# A nanobody against a PhnB-like domain

The surface covered by this nanobody combined several strands with two proline-containing loops, offering methionine, aromatic and proline side chains alongside polar groups. It belonged to a PhnB-like domain-containing protein from Acidobacteriota. All structures and binding outcomes here were computed, not measured.

Target: MKNVTIYLNFDGNCRQAMQFYQQCLGAEIQMSSYPDAKGQPSNDPGAKVMHGQLLRNGQPVLMASDMPPGSSLRAGNNFSVSVDCDSIEEIERLFTAVGKNGQVRIPLGNMPWGARLGMLTDQFGIQWLFSCKLPQ

Starting nanobody: DVQLVESGGGLVQAGGSLGLSCAASGTINSSVAVGWYRQAPGKQREMVATSYFMGYIEYADSAKGRFTISRDNAKNTVYLQMNSLKPEDTAVYYCNYFVLISSSSSEPYWGQGTQVTVSS

The two are predicted to dock like this:
């Protein structure tokens, strides 16, 4: 096993979601569209995403796609994307950015075990958990 | 660059079977889709089977239940097992890899094609 990486599934809005995450997280983005019926690349800016990923320092940190033709998406609530933040400034910034037009589930707060933590569902329906170790 | 070489084509009687293979050199691990397309005389090229990065497999309606795509990563080879062949399956079969080439695009690579002829 080389690593474990979150793979998100969308129903037509993967490009919009991935561009949003790129802006929030400051990562590199790679995306390829589903090809046309002849197997040629699509030039449609609204084309569904066959595969996309965000990279930090050349490493994929989040992957996503739109469901292929003939498949249906069933969203679940039994997982969250976890972000380990390096500082209080970072967790405050990222929680606000990713949470824009979304729903806060647990507001940012200090936990008894020495972490600052918050949870939200973003505008695309993805659940997130942000945490940062508090200074001693 | 990726170089693709198909093999396994030939003449077969209706109801018969053929196995196609596509050997790839280079960056097979950077592919986001790999598949088989076919082009019959006077027709446009059409998808037959595609294996996507996530592991989803899509088959054309004409291929479902008869054709199976598979991969051997150790050999950098993709296969198409074709069973219960019909005369309408007669075509040149092409393997295809979609390879990431930039932060926001991919490029298709095509093999030379292999002829499959199904006689009645």
């Amino acid at each position: 096993m080389k690593n474990v990486t979150i793979y998100l599934n969308f129903d037509g809005n993967c490009r919009q979601a991935m561009q949003f995450y790129q802006q929030c997280l400051g990562a590199e983005i790679q995306m390829s569209s589903y090809p046309d019926a002849k197997g040629q690349p699509s030039n449609d800016p609204g084309a569904k995403v066959m595969h996309g990923q965000l990279l930090r320092n050349g490493q994929p940190v989040l992957m996503a796609s739109d469901m292929p033709p003939g498949s249906s998406l069933r969203a679940g609530n039994n997982f969250s994307v976890s972000v380990d933040c390096d500082s209080i400034e970072e967790i405050e910034r990222l929680f606000t950015a990713v949470g824009k037009n979304g729903q806060v589930r647990i507001p940012l707060g200090n936990m008894p075990w020495g972490a600052r933590l918050g949870m939200l569902t973003d505008q695309f329906g993805i659940q997130w958990l942000f945490s940062c170790k508090l200074p001693q | 660059d990726v170089q693709l070489v198909e093999s396994g084509g030939g003449l077969v009687q209706a109801g018969g079977s053929l196995g196609l293979s596509c050997a790839a050199s280079g960056t097979i691990n950077s592919s986001v889709a790999v598949g088989w397309y076919r082009q019959a005389p006077g027709k446009q090229r059409e998808m037959v089977a595609t294996s996507y990065f996530m592991g989803y497999i899509e088959y054309a309606d004409s291929a479902k239940g008869r054709f199976t795509i598979s991969r051997d990563n150790a050999k950098n080879t993709v296969y198409l097992q074709m069973n219960s062949l019909k005369p309408e399956d007669t075509a040149v079969y092409y393997c295809n890899y979609f390879v990431l080439i930039s932060s926001s695009s991919s490029e298709p690579y095509w093999g030379q094609g292999t002829q499959v002829t199904v006689s009645s």

Numbering runs sequentially along each chain, without an antibody scheme. Each mutant was built on, and compared with, the best design so far, called the incumbent. Substitutions always refer to the binder.

## F53A, M54F, S103D and S106P

In silico, this mutant's affinity declined relative to the starting design. In CDR2, Phe53 and Met54 had rested against target Tyr7, while Ser103 in CDR3 shared a backbone hydrogen bond with target Gln30. Losing a ring at 53 or stiffening the loop at 106 may have hurt, but no reliable pose emerged.

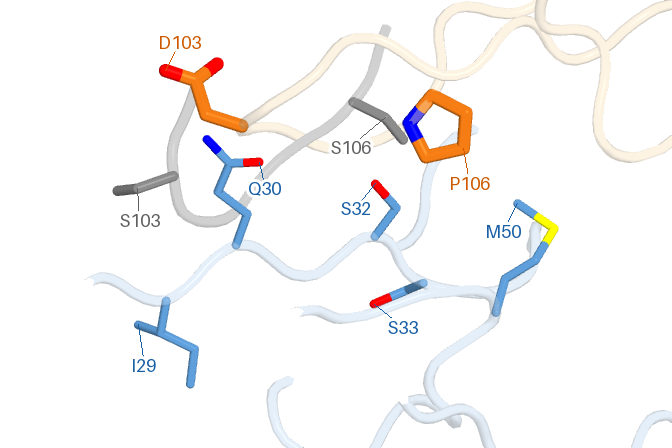
S106P and S103D near target Gln30 and Ser32, with old side chains gray, new ones orange and target residues blue. These views use one predicted model apiece and draw its polar contacts as dashes; a bond that most other predictions lack is treated as absent in the text.

## Y52F, S103N, S104V and S105H

For this mutant, we expected weaker binding than the incumbent's. Tyr52 in CDR2 had packed against target Tyr34, Met50 and Pro68. Phenylalanine kept the ring without its hydroxyl, but the accompanying CDR3 changes and an uncertain pose obscured its effect.

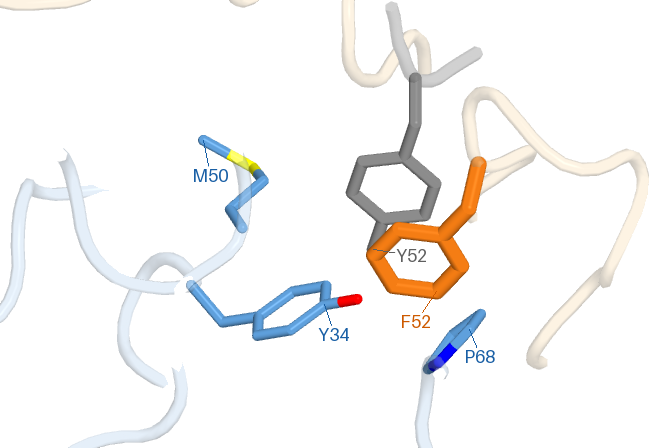
Y52F beside target Tyr34, Met50 and Pro68.

## Y52F, F98V, S102L and S103K

Against the target, this mutant was predicted to perform worse. Phe98 in CDR3 had touched target Pro35, Gly39 and Met50, a span that valine would probably struggle to cover. The mutant could not be placed with confidence.

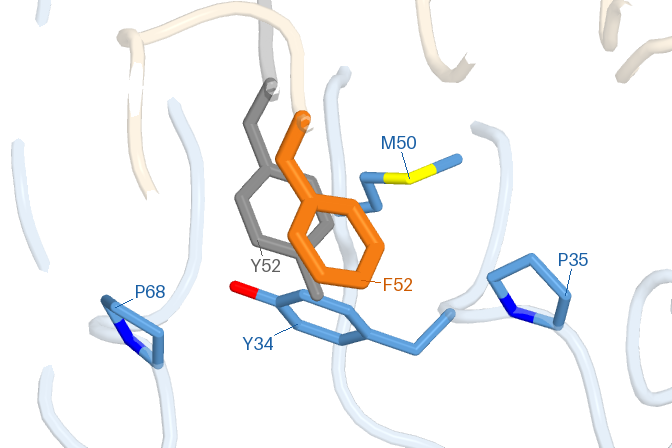
Y52F with target Tyr34, Pro35, Met50 and Pro68.

## A33F and S106V

Computed affinity fell with this pair. Ala33 in CDR1 had only grazed target Met50, and Ser106 had brushed target Ser32 and Pro41. Such faint contacts, with no dependable new pose, did not explain the decline.

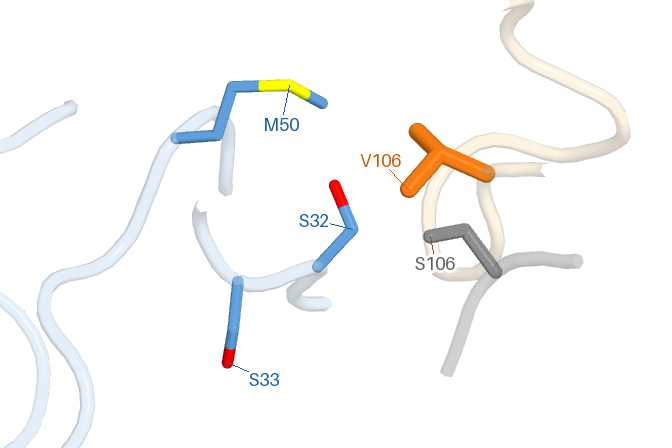
S106V near target Ser32, Ser33 and Met50.

## S104Y and S106L

We expected this mutant to bind more weakly. Both CDR3 serines had been peripheral, with Ser104 just reaching target Gln30 and Met31. The larger replacements yielded no convincing binding geometry.

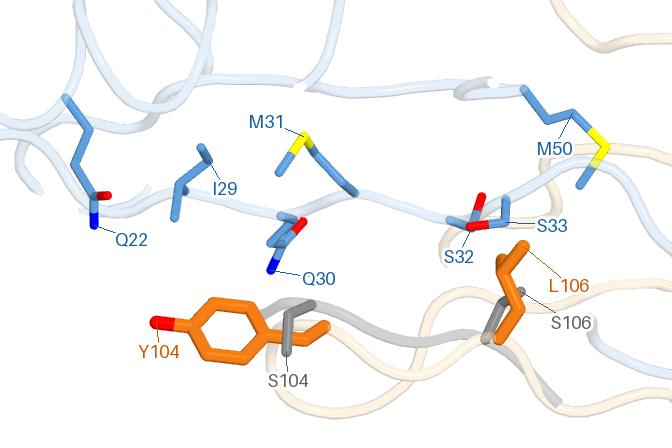
S104Y and S106L overlaid near target Gln30, Met31 and Ser32.

## Y52I and E58D

This mutant performed far worse in the model, and its position was unresolved. Glu58 in CDR2 had scarcely met target Pro69, whereas Tyr52 lay centrally. Losing a flat ring against target Tyr34 and Pro68 was therefore the likelier cause, though it was not isolated.

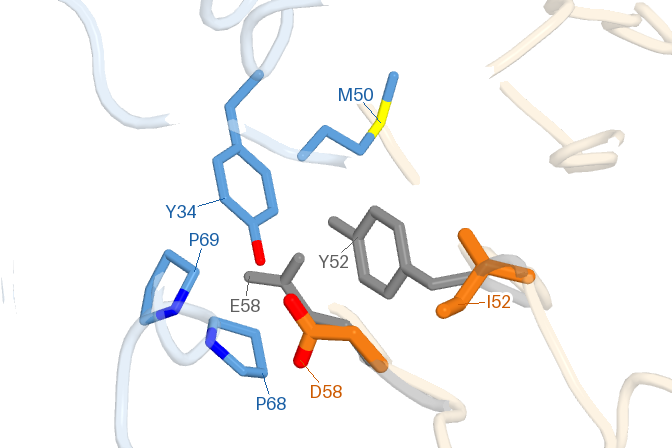
Y52I and E58D overlaid beside target Tyr34, Pro68 and Pro69.

## S104Y and S105A

Predicted affinity declined for this pair. Both serines had lightly touched target Met31, and their replacements produced no trustworthy pose. S104Y had now lost with different partners, suggesting that bulk was unhelpful there.

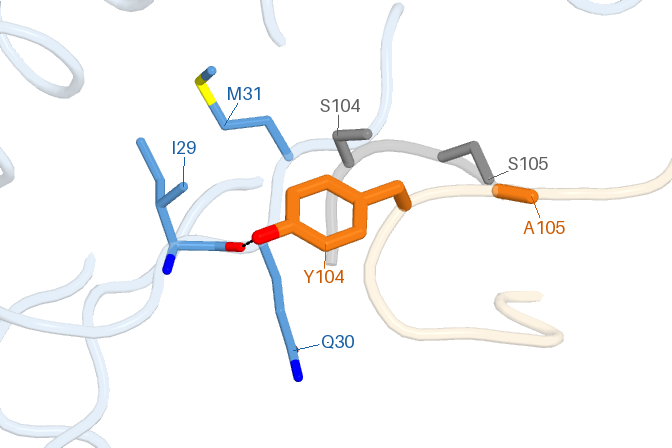
S104Y and S105A near target Ile29, Gln30 and Met31.

## A33Q, S103T, S104F and S105D

Here we expected weaker binding. Glutamine brought a polar group to a position near the hydrophobic target Met50, while the other substitutions rebuilt the stretch beside target Gln30. Without a credible pose, the cause stayed open.

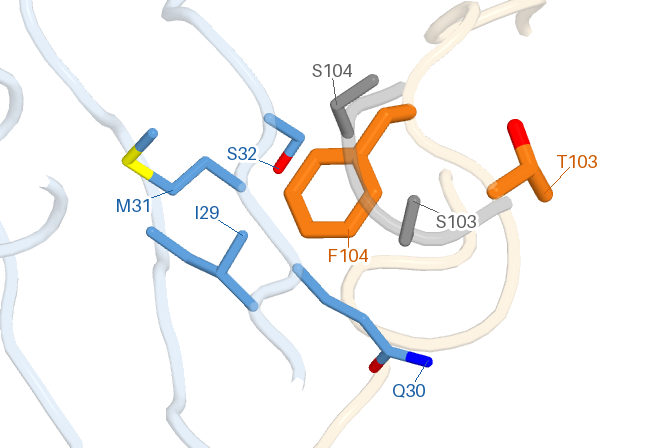
S104F and S103T overlaid near target Gln30, Met31 and Ser32.

## Y56I and L100R

This mutant was predicted to perform better, and became the incumbent. In CDR3, Leu100 had made only glancing contacts, but Arg100 packed against target His51 and hydrogen-bonded to it. Arginine's reach and polar tip plausibly suited that strand. In CDR2, Ile56 retained target Pro68 while trading Met67 for Ser71.

Elsewhere, Phe98 gained target Pro41, Tyr52 shifted from target Met50 to Pro69, and Met54 left target Tyr7. Neither substitution could be credited alone.

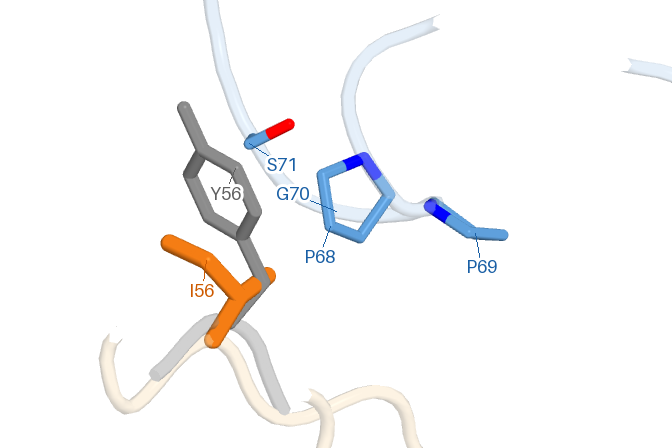
Y56I overlaid beside target Pro68, Pro69, Gly70 and Ser71.

## V32K, E58F, F98W and P108Y

In silico, affinity dropped sharply, leaving no reliable pose. Val32 in CDR1 had packed against target Met50, an awkward neighbor for charged lysine. Phe98 and Pro108 in CDR3 had both met target Pro41, so enlarging them together may have crowded that loop.

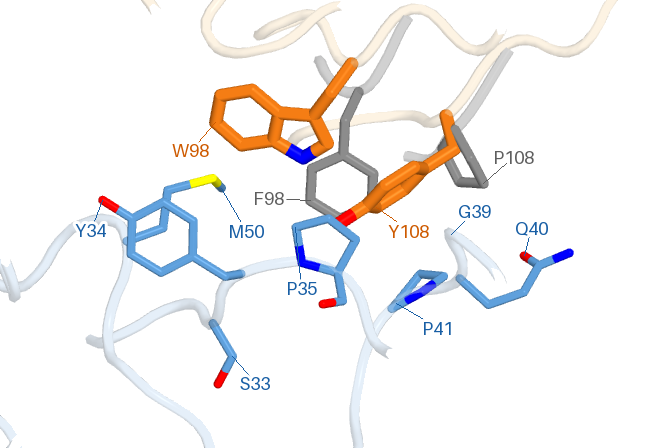
F98W and P108Y overlaid near target Pro35, Pro41 and Met50.

## Y52R, I56L, E58I and S103G

We expected much weaker binding from this mutant, whose placement was uncertain. Arginine replaced the ring lying against target Tyr34, Pro68 and Pro69. Glycine removed the side chain at 103, where serine had contacted target Gln30 and Gln53, and may have loosened CDR3.

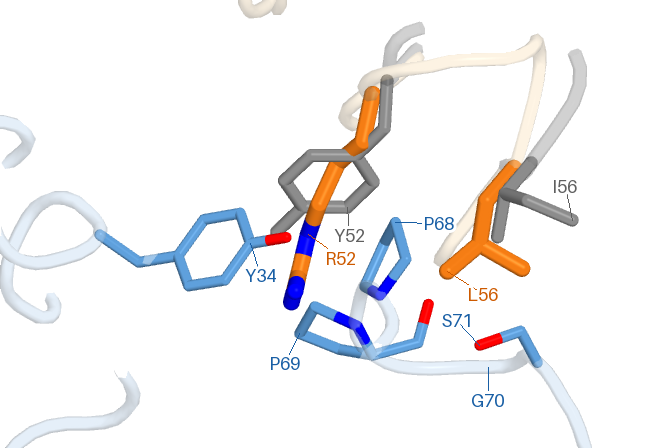
Y52R and I56L overlaid beside target Tyr34, Pro68 and Pro69.

## I56L and R100G

This pair performed far worse computationally and gave no dependable pose. Glycine could not reproduce Arg100's packing and hydrogen bond with target His51. That seemed a bigger loss than reshaping Ile56 beside target Pro68, although I56L was never tested alone.

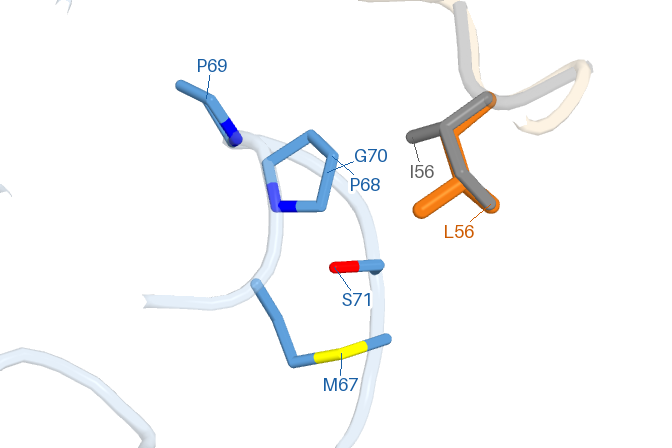
I56L overlaid near target Pro68, Gly70 and Ser71.

## A33I and E58Y

Predicted affinity improved, and both substitutions were carried forward. Ala33 had lacked a steady contact, whereas Ile33 reached target Tyr34 and Met50. Tyr58 kept glutamate's contact with target Pro69 and added Gly70. Both plausibly supplied nonpolar surface to nonpolar partners.

Phe53 and Arg100 also gained target Met50, and Ser103 formed a backbone hydrogen bond with target Ser32. Arg100 lost its hydrogen bond to target His51, so that bond appeared dispensable.

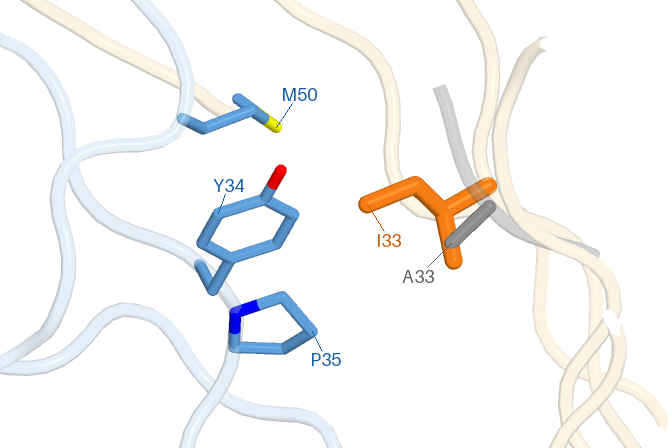
A33I beside target Tyr34, Pro35 and Met50.

## I56Y, I57T, S103A and P108A

We expected stronger binding from this mutant, which became the incumbent. The restored Tyr56 regained target Met67 while keeping Pro68 and Ser71, hinting that Y56I had not driven the earlier gain. Thr57 merely brushed target Pro69.

Ala103 gave up serine's hydrogen bond to target Gln53, but kept the packing on Gln30 and Gln53 and the backbone bond to Ser32, which needed no hydroxyl. Ala108 met target Gln40 where proline had met Pro41, and Ile33 lost target Met50. The individual contributions could not be separated.

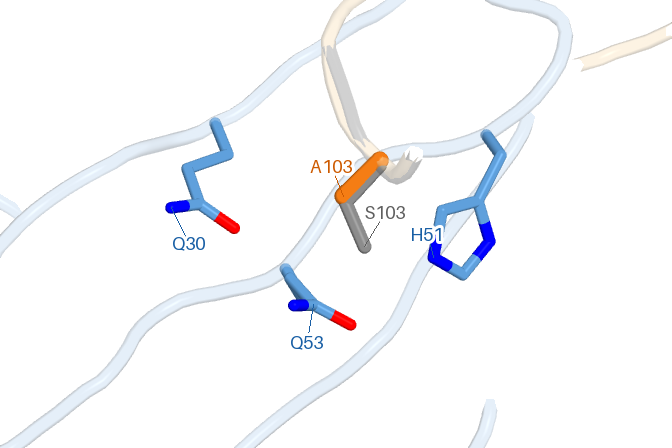
S103A beside target Gln30, His51 and Gln53.

## I33G, Y56R, Y58H and R100V

This mutant was predicted to perform far worse. Gly33 lost target Tyr34, Val100 no longer packed against target His51, and Phe53 moved from target Tyr34 and Met50 to Tyr7. Arg56 did form hydrogen bonds with target Asn9 and Ser65, as did His58 with the target's Pro69 backbone. These polar contacts apparently could not repay the lost packing.

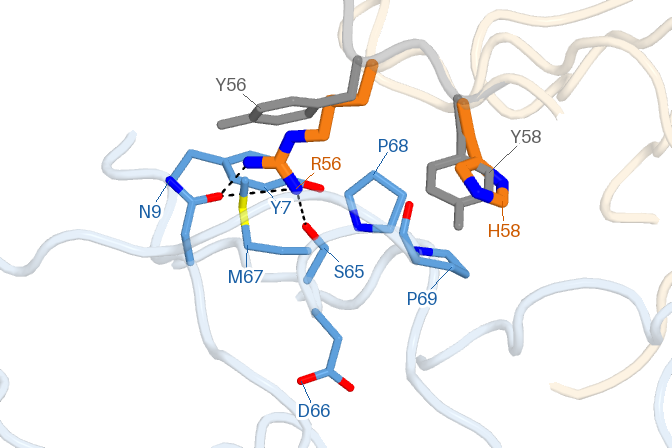
Y56R and Y58H overlaid near target Asn9, Ser65, Pro68 and Pro69.

## What the target favored

The best design carried A33I, I57T, E58Y, L100R, S103A and P108A relative to the start. Its predicted binding was far better, with moderate confidence in the modelled interface.

Final nanobody: DVQLVESGGGLVQAGGSLGLSCAASGTINSSVIVGWYRQAPGKQREMVATSYFMGYTYYADSAKGRFTISRDNAKNTVYLQMNSLKPEDTAVYYCNYFVRISASSSEAYWGQGTQVTVSS

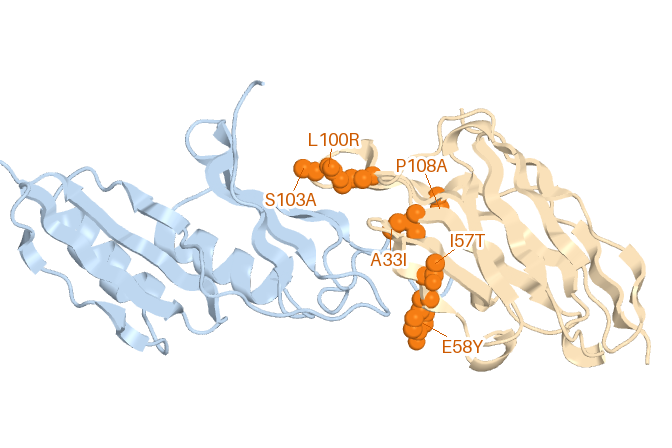
The final complex, with the target pale blue, the binder pale orange and substituted side chains as orange spheres.

The predictions favored nonpolar packing around target Tyr34 and Met50, supplied by binder Ile33, Phe53 and Phe98. They favored binder tyrosines at 52, 56 and 58 along the target loop from Met67 to Ser71. At binder position 100, a long arginine reached target Met50 and His51, while a small residue at 103 accompanied backbone pairing with target Ser32. Framework Tyr37, Gln44 and Trp110 covered the target loop around Lys38.

Because substitutions always came in groups, the cautions were tentative. The predictions argued against replacing binder Tyr52 or Phe98, shortening Arg100, adding bulk at 104 to 106, or trading packing for hydrogen bonds.